Fitting a minibinder to a SpoIIAA-like protein

This site on a SpoIIAA-like protein from Alteromonadaceae mixes nonpolar side chains with charged ones, across both helices and loops. A binder has to cover that surface while compensating any polar group it pulls away from water.

The target sequence is: MVRRFSMHGSLSVAVEGRVLVLSGSGPWNSESLQLTDVSIMQQVQALYGSPWGVLGLFSGEAVYVPEAIQKLQKQVSHELKLGRVATAVVLKNVEAPRLSKYQFELIYGSEGHNVAFFEDETAARHWLQTELAAAQSDSRFQA

The starting binder, 65 residues long, is: SEETERGKAEIRRAFERQADLFLRQARAQGPAAGVSDDEVELGRRILERQFERYLRAYARAMAQQ

In silico complex, binder last:
């Protein structure tokens, strides 16, 4: 377990079915990227190998510090191989919403990953379930 | 200490390079994404505030050994 000066204080992590839910108000650094709760780590690992999605619920100063960008891009690239098929980002009451959207597109969208942005959490969750259902149908024909 | 001050200086240089790169790219590509110059400046201030917090935590951690 590696810590620098803060834990997940501004970033909460939970697993809800096939969706990894991230929520917080940034700004986030390299420590915010690390899971330190063993139970959460096990739940996340249980998602791997079949289609899963990510829901980001972000507000406030919702940006990552620049040194985290490359680490996040590598993490996302790896997760695409582990079944991450869609990412929904909800931006609500964000100070610089277009800058946050630009950064998240830079991080998540670099390899053609399926990323969508919403102001409404219900719409984001519905979209994710649609994408997950489509991905599971494809995986069924390939197994 | 001198090691702490050298560490802070090195971290600051790295932060400044990465922040400048990110914000310059946001400014250059931002009109297509709707990112205004005001939002780029706000982003710079947000990142600087976070960086100052990080430096203080770094210095405290180094002092504790």
């Amino acid at each position: 377990m590696v810590r620098r000066f803060s834990m997940h204080g501004s970033l909460s992590v939970a697993v809800e079915g096939r969706v990894l839910v991230l929520s917080g108000s940034g700004p986030w650094n390299s420590e915010s990227l690390q899971l330190t709760d063993v139970s959460i780590m096990q739940q996340v690992q249980a998602l791997y190998g079949s289609p899963w999605g990510v829901l980001g619920l972000f507000s406030g100063e919702a940006v990552y510090v620049p040194e985290a960008i490359q680490k996040l891009q590598k993490q996302v690239s790896h997760e695409l191989k582990l079944g991450r098929v869609a990412t929904a980002v909800v931006l609500k009451n964000v100070e610089a919403p277009r800058l946050s959207k630009y950064q998240f597109e830079l991080i998540y969208g670099s390899e053609g990953h399926n990323v969508a942005f919403f102001e409404d959490e219900t719409a984001a969750r519905h979209w994710l379930q649609t994408e997950l259902a489509a991905a599971q149908s494809d995986s069924r024909f390939q197994a | 200490s001198e090691e702490t001050e050298r560490g802070k200086a090195e971290i600051r240089r790295a932060f400044e390079r990465q922040a400048d790169l990110f914000l310059r790219q946001a400014r250059a590509q931002g009109p297509a994404a709707g990112v205004s110059d005001d939002e780029v400046e706000l982003g710079r201030r947000i990142l600087e505030r976070q960086f100052e917090r990080y430096l203080r935590a770094y210095a405290r951690a180094m002092a504790q050994q």

All structures and outcomes here come from computational prediction, not from measurement.

The binder has two helices joined by a loop. Its F22, in the first helix, sits against target I69, L99, Y102, Q103 and L106, while the loop and second helix cover neighboring surface. Each new design is made from, and compared with, the best so far, called the working design.

What happens with Q25G and G43R together? The design scores far below the start. Binder Q25 only grazes target Y102, as binder G43 does target L99, yet the mutant cannot be placed reliably. Glycine may loosen the first helix, or arginine may crowd the interface from the second; the pair does not separate these possibilities.

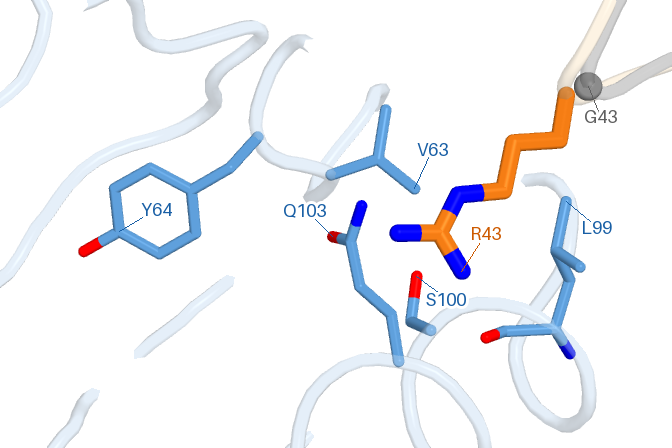
G43R is overlaid on the earlier pose near target V63, L99 and Q103, with the old residue gray, the new one orange and target residues blue. Here and below, any dashes link polar atoms that lie close in one sampled model; a bond that most other predictions lack is treated as absent in the text.

How does E39F fare? It ranks far lower. In the second helix, binder E39 lies against target A96 and R98, forms a salt bridge with R98 and hydrogen-bonds to the backbone of L99. Phenylalanine can make neither polar interaction, which probably explains why no dependable pose emerges.

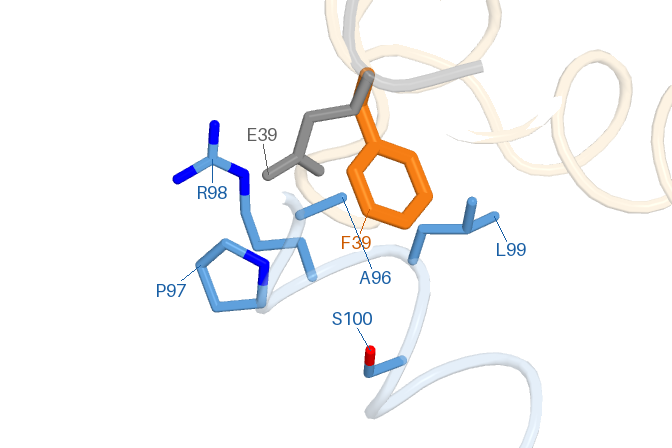
E39F is overlaid on the earlier pose beside target A96, R98 and L99.

What does Q29N do? It scores about level with the working design and is not kept. Both amides reach from the first helix to target Y102, so losing one methylene appears tolerable.

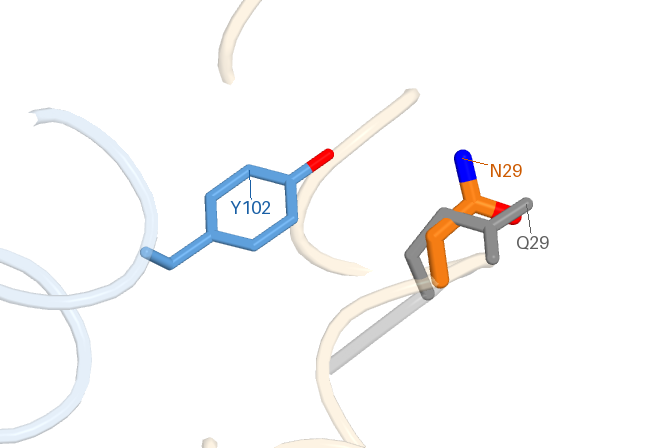
Q29N is shown with target Y102.

Where do I11M and Q18E place the design? It ranks higher and becomes the working design. Both mutations lie in the first helix, where position 11 has no lasting target contact before or after. Binder Q18 touches target P66 and E67 and hydrogen-bonds to the E67 backbone, whereas E18 merely rests against E67. These contacts do not explain the gain, and neither mutation can be credited alone.

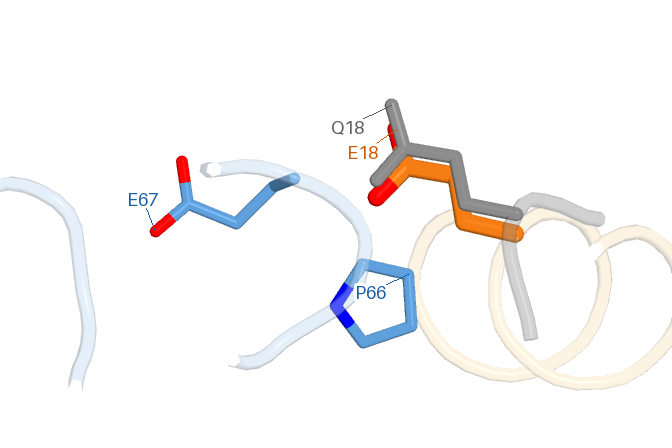
Q18E is shown with target P66 and E67.

What follows from I46V with Q64D? Predicted affinity is far lower. In the second helix, binder I46 touches target P27 and E61, but the shorter valine keeps only E61. Binder E39 also loses its bond to the target L99 backbone. Position 64 makes no steady contact either way, so reduced packing is a plausible cause, though Q64D may contribute.

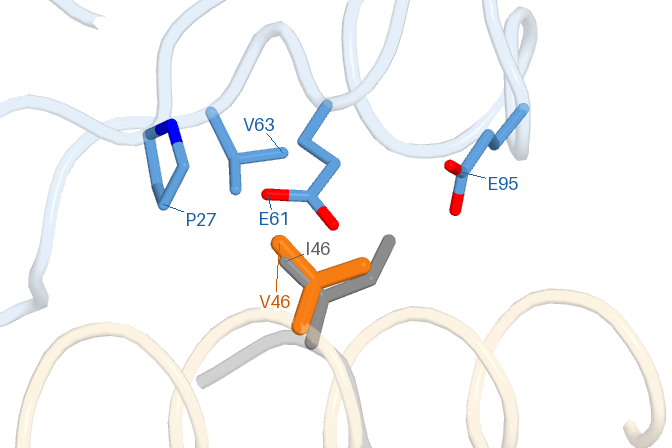
I46V is shown among target P27, E61, V63 and E95.

How do E39H and Y54W perform together? They score far below the working design. Binder E39 by now hydrogen-bonds to the backbones of both target R98 and L99, and binder Y54 leans on target F5; the mutant's placement is uncertain. Histidine may be a poor substitute for the carboxylate, or tryptophan may be too bulky.

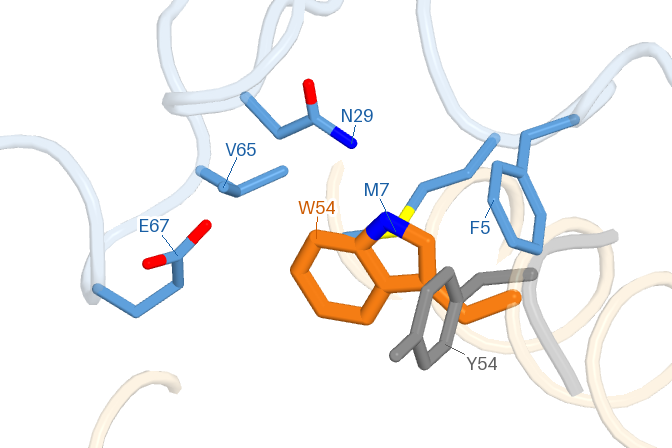
Y54W is overlaid on the earlier pose near target F5, N29 and V65.

What about E39N with R60D? The design ranks lower. Binder N39 still touches target R98 but lacks the salt bridge and backbone bonds, and binder F22, Q29 and V35 lose some packing. Position 60 has no stable contact in either form. Asparagine, short and neutral, probably cannot do glutamate's job, although R60D may share the cost.

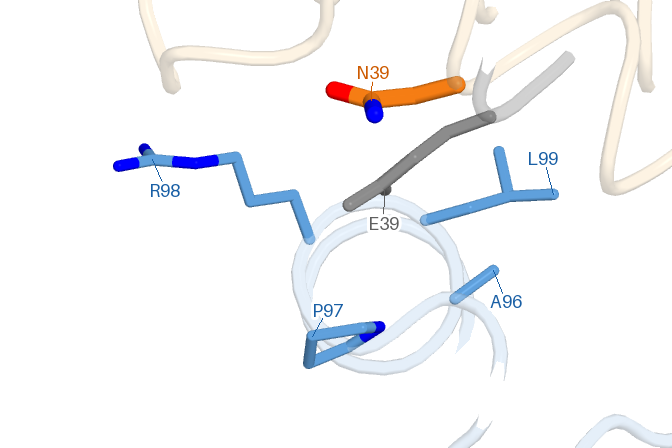
E39N is shown beside target A96, P97, R98 and L99.

What does V35D do in the loop? Predicted affinity falls far below that of the working design. Binder V35 nestles against target R98, L99 and Y102, while the aspartate version finds no convincing pose. Despite the nearby arginine, burying a charge against leucine and tyrosine is likely to be costly.

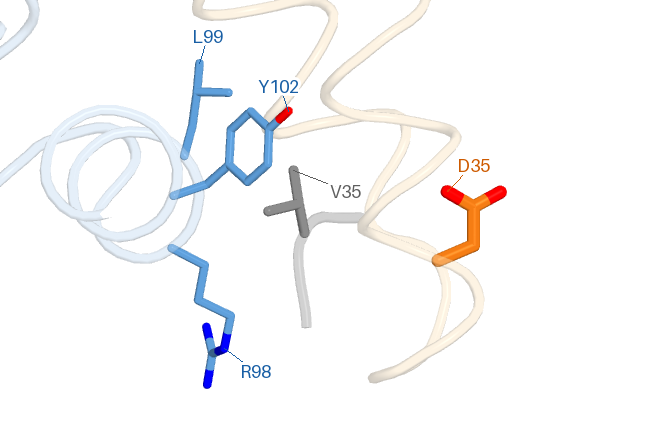
V35D is overlaid on the earlier pose with target R98, L99 and Y102.

Where does L42D rank? It ranks lower. Binder L42, in the second helix, covers target E95 and A96, which aspartate hardly reaches. Binder E39 also loses its bond to the target L99 backbone. Lost packing and repulsion from target E95 may outweigh the new contacts made by binder E18 and Q29.

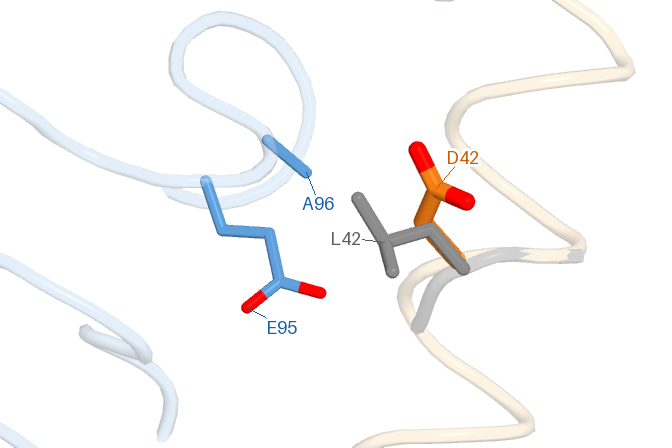
L42D is shown with target E95 and A96.

What is the effect of F51L? It scores above the working design and is carried forward. Neither side chain at this second-helix position steadily touches the target. Elsewhere, binder F15 and Y54 now meet target V65 and binder Q29 hydrogen-bonds to target Y102, while binder L42 leaves target E95 and Y54 leaves target F5. The smaller leucine may let the helices settle differently against the site.

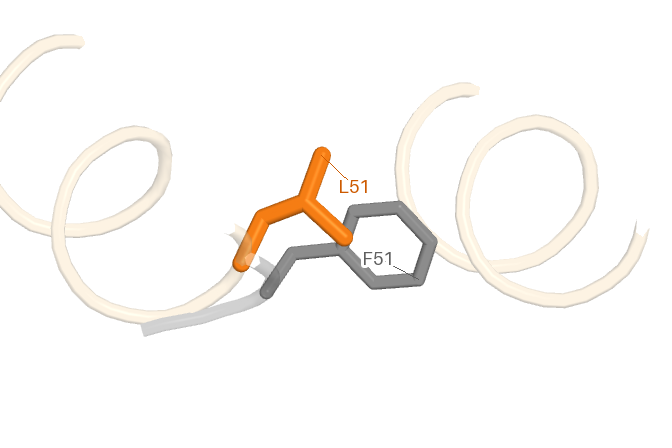
F51L is shown with no target residue close enough to draw.

How does Q50G compare? Predicted affinity is lower. Binder Q50, in the second helix, lies against target H8 and P27 and hydrogen-bonds to H8, whereas glycine only brushes P27. Target V65 also loses binder Y54 and gains binder L47. Both the missing amide and glycine's low helix propensity could matter.

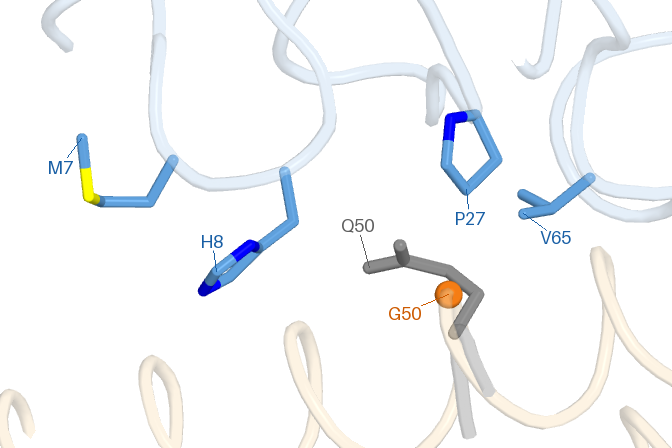
Q50G is shown with target M7, H8, P27 and V65.

What comes of F15Y with E39W? The design ranks far lower. Binder Y15 keeps phenylalanine's contact with target V65 and adds P66. Binder W39 spreads over target A96, P97 and R98 but gives up glutamate's bonds to the R98 and L99 backbone, and binder Q29 loses its bond to target Y102. The other mutations at 39 make E39W the likelier cause, without isolating it.

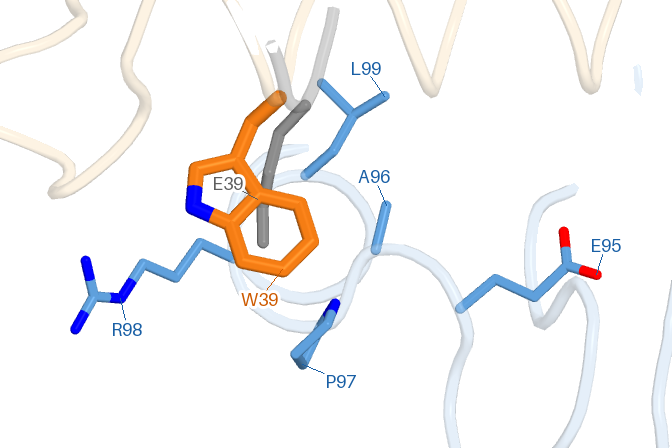
E39W is shown beside target A96, P97, R98 and L99.

How do D20N and Q50G score together? They fall far below the working design. Glycine again forfeits the hydrogen bond to target H8, and binder position 20, in the first helix, has no persistent contact as either residue. The drop exceeds that of Q50G alone, suggesting a cost from D20N that the contacts leave unexplained.

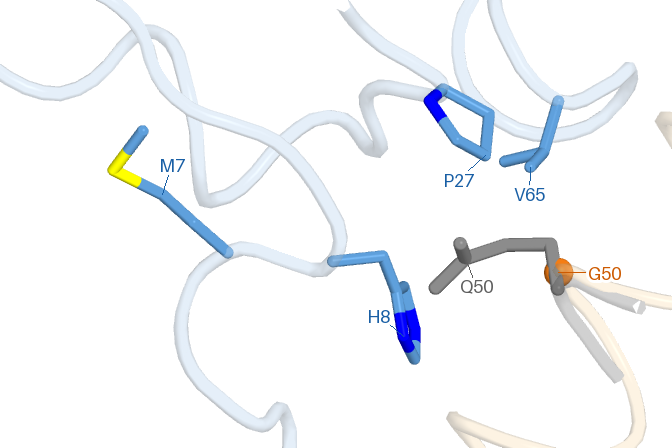
Q50G, paired here with D20N, is shown near target H8 and P27.

And A14E with Q50G? Predicted affinity is far lower. Binder G50 only skims target M7 and P27, and binder E18 parts from target E67. Neither alanine nor glutamate at binder position 14 holds a target contact, so any added penalty is probably indirect.

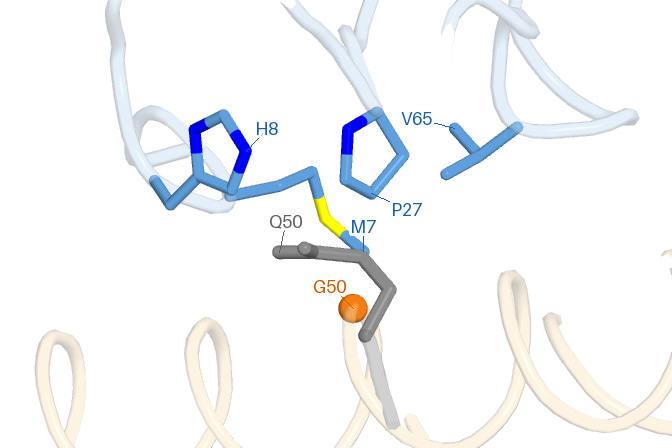
Q50G, paired here with A14E, is shown near target M7, H8 and P27.

What does L23E change? The ranking is essentially unchanged, and the working design stays. This first-helix position stays out of steady contact, but the pose shifts. Binder F15 and F22 lose some packing, binder L21 meets target P66, and binder E18 bonds to the target E67 backbone while approaching its like charge. Gains and losses may cancel.

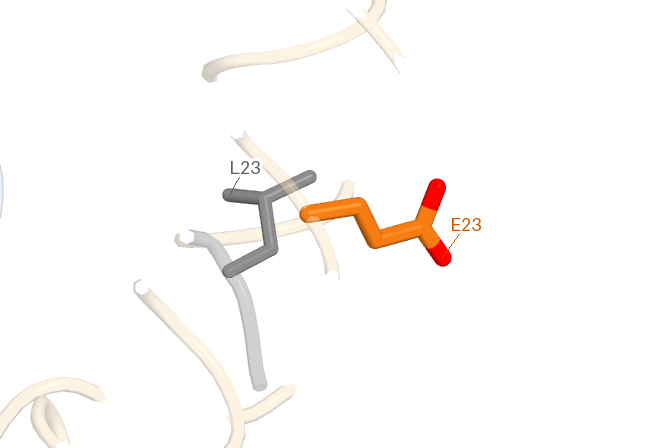
L23E is shown with no target residue near enough to include.

How does E10F rank? It ranks lower. Neither residue at this first-helix position engages the target steadily, yet binder E18 loses target E67 and binder L42 loses target A96. The contacts do not reveal how the effect travels.

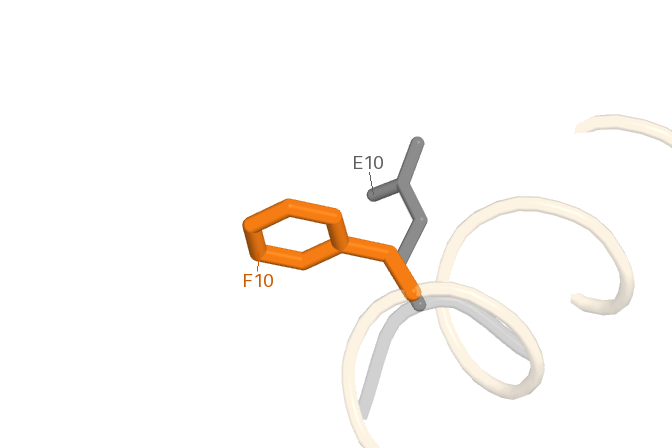
E10F is shown with no target residue within drawing range.

What happens when E10F and Q50G are combined? The design scores far below the working design. Binder F10 has no steady contact, and G50 lacks glutamine's bond to target H8. Each mutation is unfavorable alone, and their costs appear to accumulate despite new packing by binder I46 and L47.

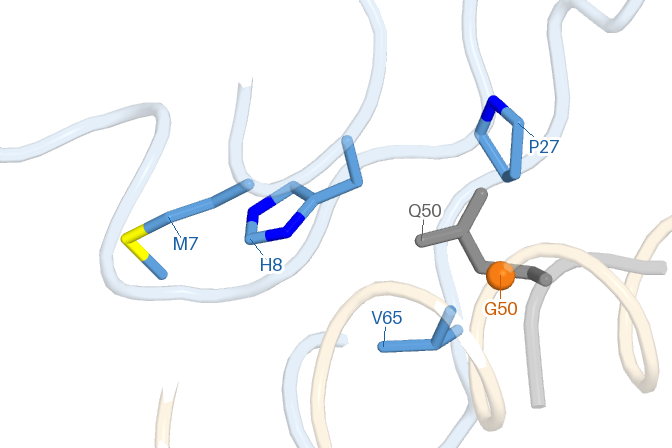
Q50G, paired here with E10F, is shown near target H8, P27 and V65.

The best design overall carries I11M, Q18E and F51L. It ranks far above the start, and its interface is predicted with confidence.

Its sequence is: SEETERGKAEMRRAFEREADLFLRQARAQGPAAGVSDDEVELGRRILERQLERYLRAYARAMAQQ

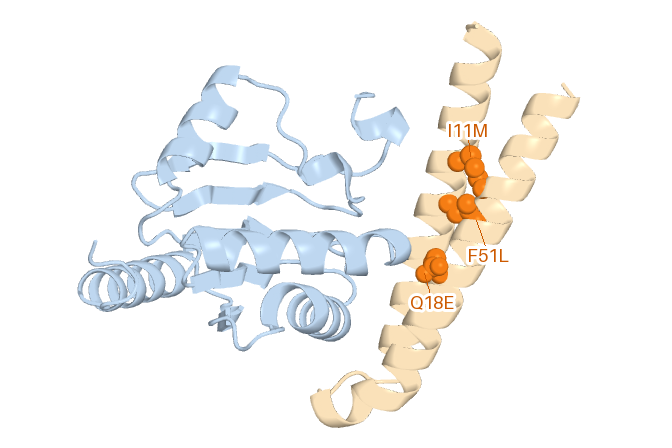
The whole final complex is shown with the target pale blue, the binder pale orange and the side chains changed by I11M, Q18E and F51L as orange spheres.

For this target, the predictions favor glutamate at binder position 39, where it can accept backbone hydrogen bonds from target R98 and L99 near the start of a helix. They favor glutamine at 50 to bond with target H8, and nonpolar side chains nearby: valine at 35, leucine at 42 and, less certainly, isoleucine at 46. Away from direct contact, leucine is preferred to phenylalanine at 51, while M11 and the interface residue E18 are supported only as a pair.

The modelled interface also rests on binder F22 in the patch around target L99 and Y102, an amide at binder position 29 beside target Y102, binder F15 and Y54 on target V65, and salt bridges from binder R49 and R53 to target E61. Of these, only position 29 is tested alone. The predictions argue against replacing E39, putting aspartate at 35 or 42, cutting Q50 back to glycine, or assuming that a position without target contacts, such as 10, is free to change.